The target was the Txe/YoeB family addiction module toxin from Longimicrobium sp.

Target sequence: MSSSGSIMTAAKRRADEPATSPAVPKEDRQAIVFSRFRQDLAWWIGSSPRTALRVMRLVEEIVRDPYFGTGKPEGLKHDKLGSWSRRITDSDRLIYLVQGASVYFLAARWHYERR

Starting minibinder sequence: EEFIVKSLAEFVGMFLTELLSPTGNDEKAEEVEELFKKLESGSGNSKDRKKRERRMREIERLFFKFLDKFEDDEDDSDDDFIEEFLKELKKVLD

The two are predicted to dock like this:
């Protein structure tokens, strides 16, 4: 094995784990906002401004690191496009998709009605 | 029907517009729109683009710094947050 310790360290990580290296400022990721997300955000602004501010904090975290942060980042296995979720409230989720240097913000009032 | 927002600063601008429009603060909402229009309407040369990018990063940093302060200070109202943020935003765009 000619690979050195940094490759061995990388091999210890699972493929779906967030990167643990120091945050390096990257070129800005483009934030692409779906109309559903904008409507959801406007709804939060009218109904719960503090929740709307929580949504904006999640947006900041996701743009900086889409795989690490608050709200329990979770890859959606059902969706093979690689969509992710973050908790906004106990019942509501922020849904986003990472594609290259872009993050697509799909919904900010997604809820799951299963028991 | 997606909207294209190229930076977090533009996302902040969109958020502020939504925040101000339904509350009867139309004058402040127009002010925010005009300020962000000025940021986007600069010439395409590389010097102006670098200036816009730097200002946009400062706006996003300012917004989330105020958000942290607002969450630590539970006595503040949403109107106070907006008023103070707009005051500082004008300084950055000056």

All structures and effects on binding described here were computational predictions, plausible estimates rather than measured results.

## Design 1: E18D and L67F

The predicted effect of E18D with L67F on binding was unfavorable. In the starting binder, E18 on helix 1 formed a salt bridge with target R38 and touched I45, while L67 on helix 3 lay against target L53 and R57. The variant could not be placed reliably. Aspartate may have been too short, or phenylalanine too bulky, but the two effects could not be separated. The starting binder remained the current lead.

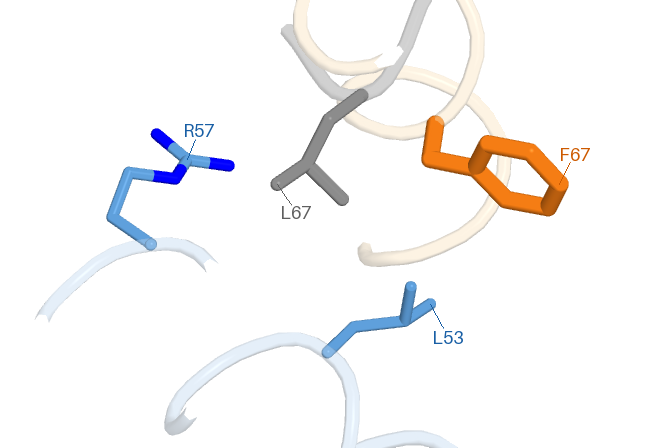
L67F beside target L53 and R57, with the old side chain in gray, the new one in orange and target residues in blue. Here and below, any dashes link polar atoms that lie close in one sampled model; the text follows the consensus of the predictions, so the two can differ.

## Design 2: F15L and E18N

Relative to the current lead, F15L with E18N made the modelled interaction weaker. Binder F15, on helix 1, had covered a hydrophobic patch formed by target L41, I45, A52, L53 and M56. No dependable binding geometry emerged for the variant. Leucine probably filled that patch less well, and neutral asparagine could not keep the salt bridge to target R38. Neither was retained.

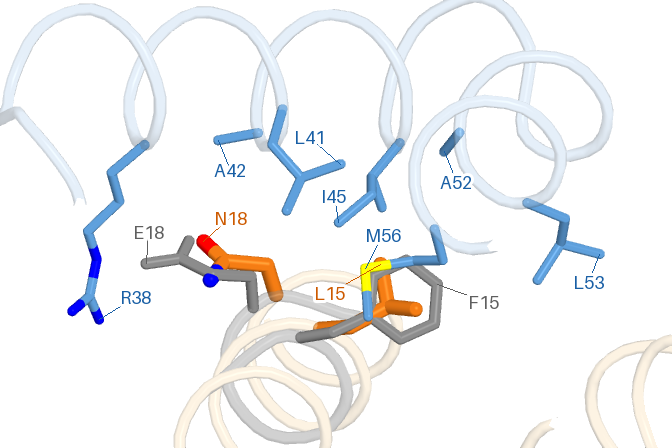
F15L and E18N, overlaid on the earlier design's pose, with target R38, L41, I45, L53 and M56.

## Design 3: V5L and D78I

Once V5L and D78I were made, the binder was predicted to grip the target more tightly. On the binder's first strand, L5 kept valine's contact with target V33 and added a backbone hydrogen bond to A31. On helix 4, D78 had only grazed target P49, whereas I78 nestled against P49 and L53, a nonpolar surface that presumably suited it better than a charged group. Binder L8 also reached target V63. Either substitution could have contributed, and both entered the new lead.

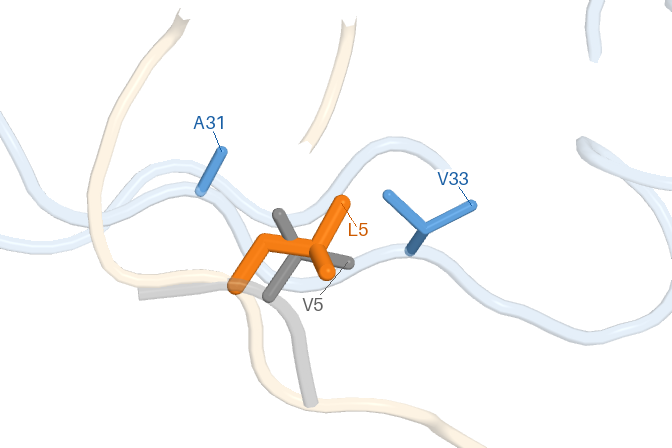
V5L beside target A31 and V33.

## Design 4: L8Q and F63N

Given L8Q and F63N, the model expected greatly diminished binding. Binder L8, on helix 1, had rested against target V59, E60 and V63, and binder F63, on helix 3, against target M56. Both hydrophobic side chains became polar amides, and the variant's placement was uncertain. Lost nonpolar packing was a plausible cause, and the lead was unchanged.

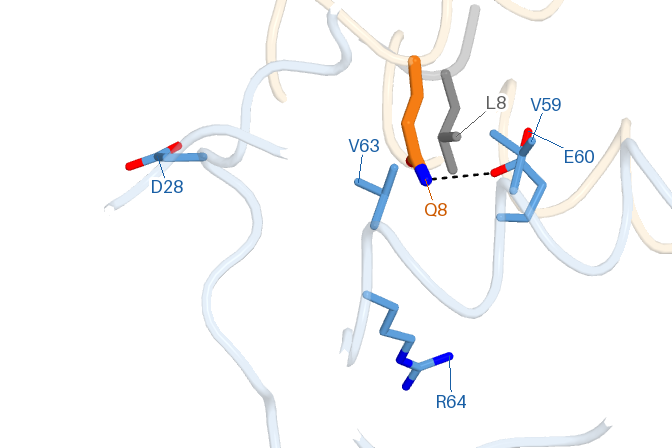
L8Q near target V59, E60 and V63.

## Design 5: L5Q and L8F

For this binder, L5Q with L8F was predicted to hinder binding. Q5 merely brushed target A31, I32 and V33, losing leucine's packing and backbone hydrogen bond. F8 still found contacts, trading target V63 for M56. The backbone pairing with target V33 moved from binder F3 to I4, suggesting that the strand had slipped, perhaps for want of a hydrophobic anchor at position 5. The pair was discarded.

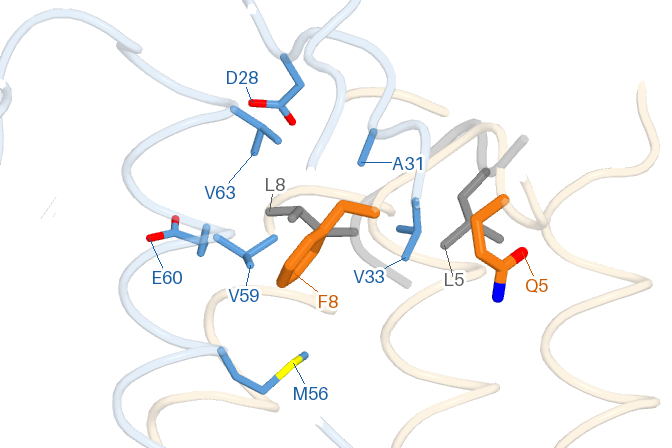
L5Q and L8F with target A31, V33, M56, V59 and E60.

## Design 6: L8E and F15Y

Variant L8E/F15Y behaved in the model as a severely compromised binder, and its position on the target was unresolved. Glutamate put a negative charge where binder L8 had touched target E60 and the neighboring valines. Tyrosine added a hydroxyl to the ring that had sat on the hydrophobic patch around target L41 and L53. Either could have been costly, and neither was kept.

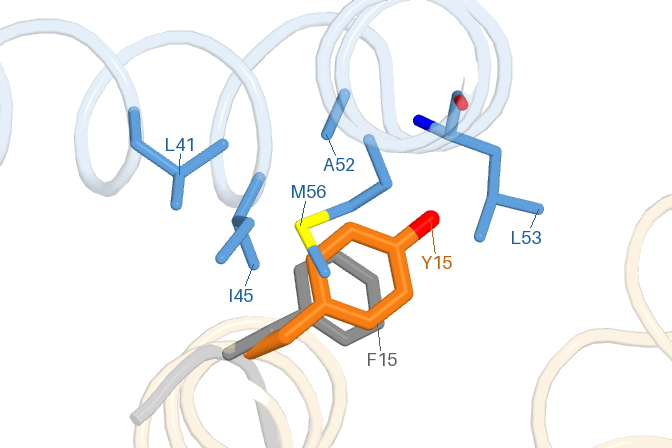
F15Y, overlaid on the earlier design's pose, with target L41, I45, A52, L53 and M56.

## Design 7: E1V and F63R

The computed effect of E1V with F63R was strongly unfavorable, so the lead stayed as it was. Binder E1 had met target S35 through a backbone hydrogen bond, which valine could in principle also make. Arginine, however, replaced the ring lying on target M56 with a charged side chain. No reliable complex was available to inspect, but the resemblance to design 4 cast suspicion on the loss of F63.

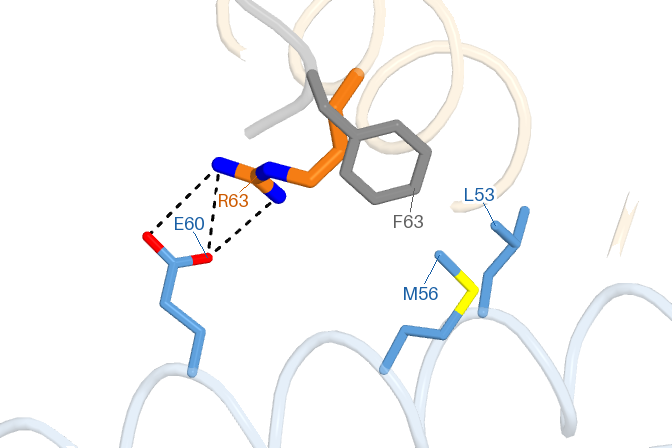
F63R near target L53, M56 and E60.

## Design 8: F15Y and F64W

Relative to the current lead, F15Y with F64W made the predicted interaction much weaker, and both were dropped. Binder F64, on helix 3, had lain across target M56 and E60, where tryptophan may have been too large. The variant's docking was too uncertain to show this. Both designs containing Y15 had now fared very poorly, consistent with a hydroxyl being unwelcome in the hydrophobic patch.

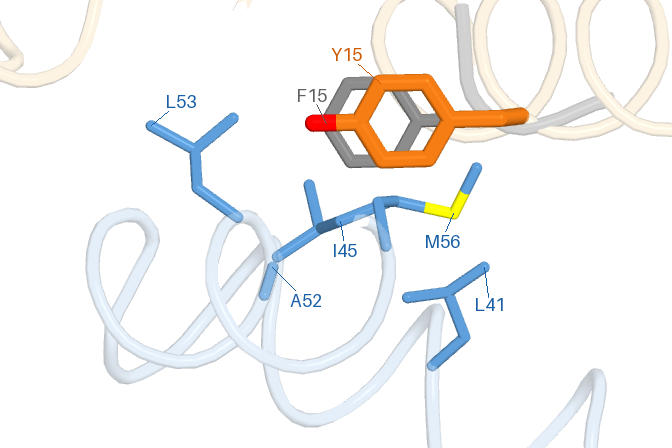
F15Y among target L41, I45, A52, L53 and M56.

## Design 9: E1N and L8Q

With E1N and L8Q in place, the binder was expected to hold the target about as tightly as the current lead, which was retained. N1 lost the backbone hydrogen bond and only skimmed target S35. Q8 kept contact with target V63 but left V59 and E60. These contacts therefore seemed dispensable, and the tolerance of Q8 pointed to F63N as the likelier liability in design 4.

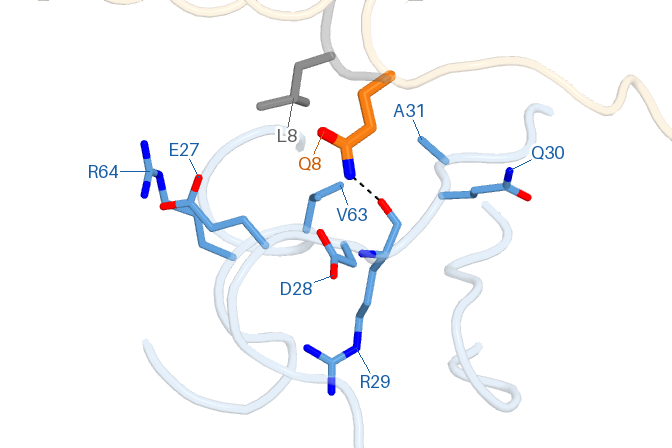
L8Q near target D28, A31, V63 and R64.

## Design 10: M14E and E71Y

Given M14E and E71Y, the model anticipated diminished binding. Binder M14, on helix 1, had leaned on target V33 and R38, whereas E14 made no lasting contact, even with that arginine. On helix 3, Y71 gave up glutamate's salt bridge to target R57 but hydrogen bonded to the backbone of R50 and R54 and touched L53 and R54. These gains apparently failed to offset the losses, and the lead was unchanged.

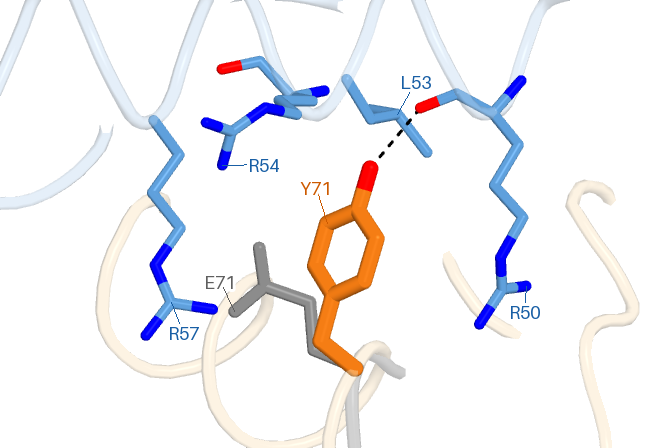
E71Y with target R50, L53, R54 and R57.

## Design 11: F3I and E18L

For this binder, F3I with E18L was predicted to help binding. On the binder's strand, I3 preserved the backbone hydrogen bond to target V33. L18 exchanged the salt bridge with target R38 for packing against R38, L41 and I45. Unlike the aspartate and asparagine tried earlier, leucine could extend the hydrophobic surface beside binder F15. This was a plausible source of the gain, although F3I may have shared in it. The variant became the current lead.

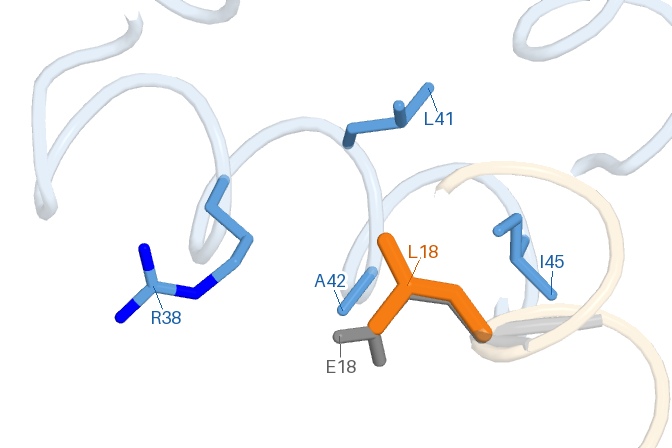
E18L against target R38, L41, A42 and I45.

## Design 12: E1K and F15L

Variant E1K/F15L was modelled as a poorer binder than the current lead and was set aside. K1 made a backbone hydrogen bond to target S35, which E1 had only grazed in this lead. L15 kept target L41 and M56 but lost I45, A52 and L53. The smaller side chain appeared to leave the patch underfilled, in keeping with design 2.

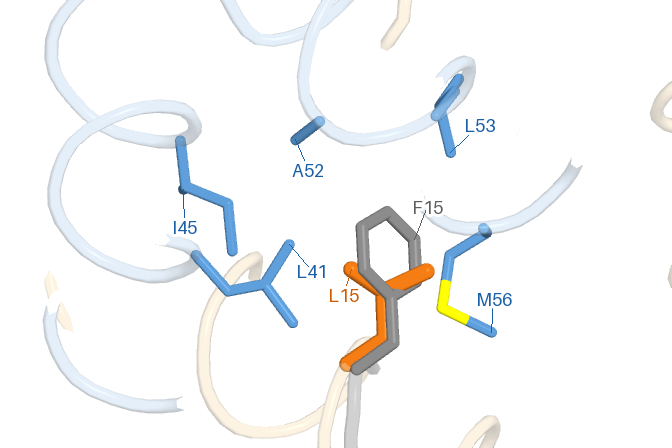
F15L with target L41, I45, A52, L53 and M56.

## Design 13: P22K and L67V

The predicted effect of P22K with L67V was favorable, and both were carried into the lead. Binder P22, on helix 1, had made no persistent contact, whereas K22 lay against target A42 and I45, probably through its hydrocarbon stem. V67 kept target L53 and let go of R57. Binder E71 lost its salt bridge to target R57, but binder E60 also no longer sat near the like-charged target D28. Added packing and relieved repulsion may both have helped, with neither substitution tested alone.

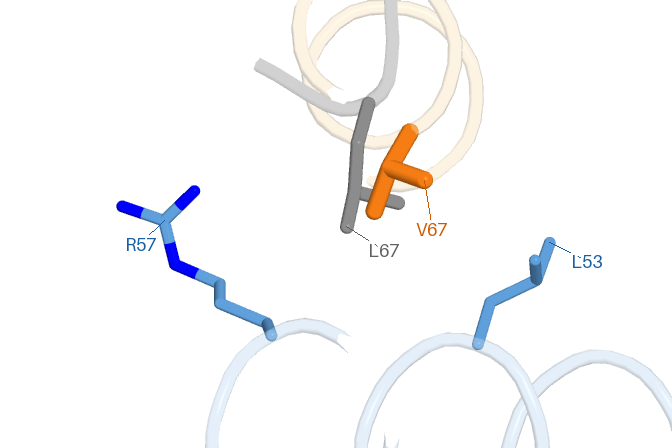
L67V beside target L53 and R57.

## Design 14: F64K and F70Q

Relative to the current lead, F64K with F70Q weakened the computed interaction. Binder F64 had spanned target M56, R57 and E60, but K64 touched only E60, without forming a salt bridge. Further along helix 3, Q70 kept target L53 but lost the packing and backbone hydrogen bond at R50. Flexible polar chains seemed poor replacements for these broad rings, and neither was adopted.

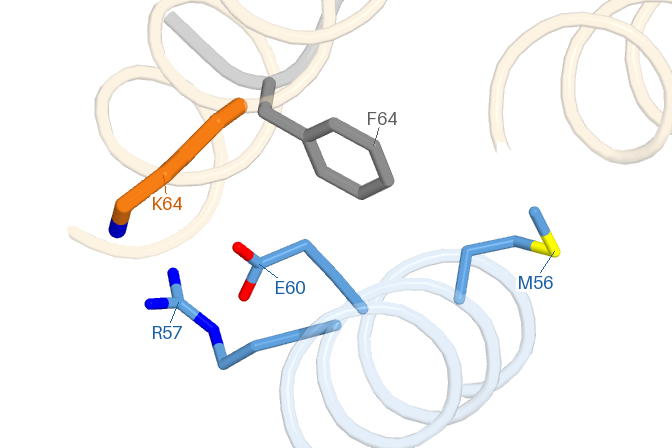
F64K with target M56, R57 and E60.

## Design 15: R49K and E74D

After R49K and E74D, the binder's predicted grip was about the same as that of the current lead, which stayed in place. Binder position 49, on helix 3, had no sustained target contact as either arginine or lysine. Loop residue E74 had made a backbone hydrogen bond to target R50, which D74 hardly reached. That bond apparently contributed little.

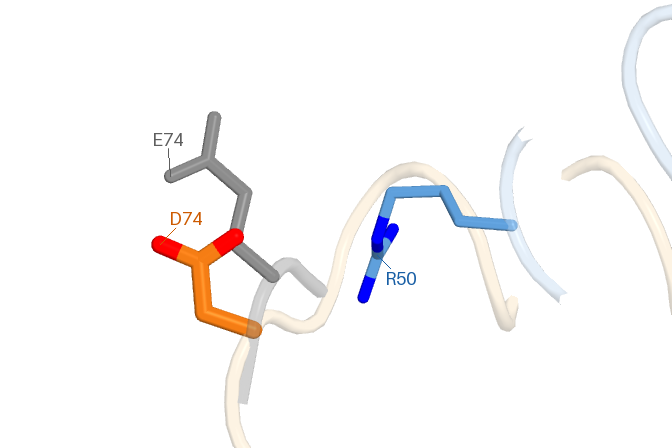
E74D near target R50.

## Design 16: E2K and L8M

Given E2K and L8M, the model expected essentially unaltered binding. Binder K2 lay on target I32 and F34 just as glutamate had, suggesting that charge mattered little there. M8 kept leucine's contact with target E60 and added V59, while binder E60 came near the like-charged target E60. Neither substitution was carried forward.

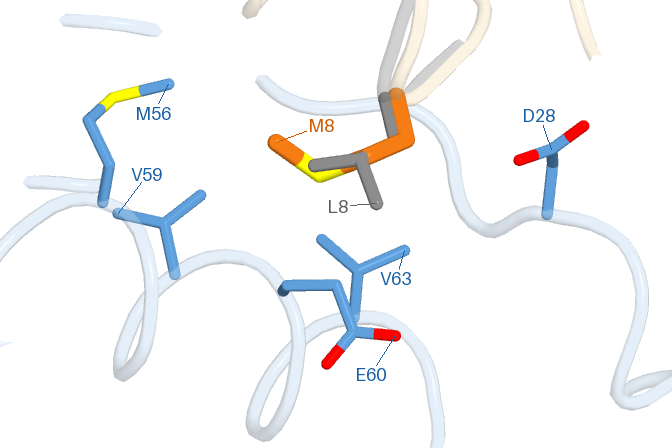
L8M near target M56, V59, E60 and V63.

## What the predictions favored

The best binder overall was design 13, which carried F3I, V5L, E18L, P22K, L67V and D78I. Its interface was modelled with confidence, and it was predicted to bind far better than the starting sequence.

Final sequence: EEIILKSLAEFVGMFLTLLLSKTGNDEKAEEVEELFKKLESGSGNSKDRKKRERRMREIERLFFKFVDKFEDDEDDSIDDFIEEFLKELKKVLD

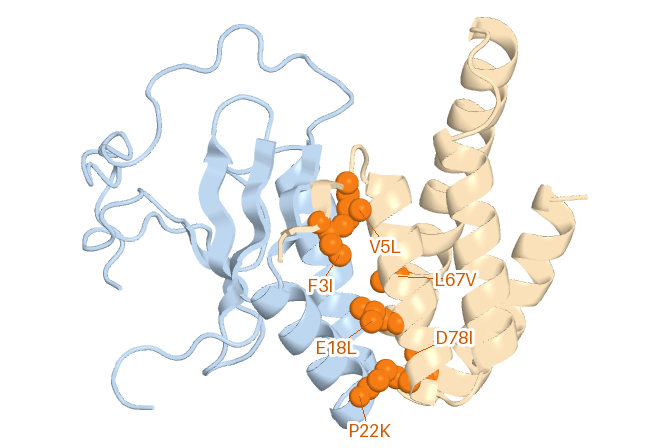
The whole final complex, with the target in pale blue, the binder in pale orange and side chains that differ from the start as orange spheres.

Although substitutions were always tested in pairs, the predictions consistently favored hydrophobic coverage of the target's helical face. Binder F15 suited the patch of target L41, I45, A52, L53 and M56, while F63, F64 and F70 covered the stretch from target R50 to E60. Binder F11, never varied, bridged the target's strands and helices. Beside this core, the favored designs had leucine at 18, lysine at 22, a compact valine at 67 and isoleucine at 78. They also paired the binder's strand with target A31 and V33, supported by nonpolar L5 and M14.

The predictions argued against shrinking F15 or adding a hydroxyl to it, against polar or charged replacements at binder positions 5, 14, 63, 64 and 70, and against short polar residues at 18. Larger rings at 8, 64 and 67 appeared only in poorer designs. Positions 1, 2, 49 and 74 accepted some change, as did 8 with glutamine or methionine. Salt bridges to target R38 and R57 could be given up in designs that gained nonpolar packing.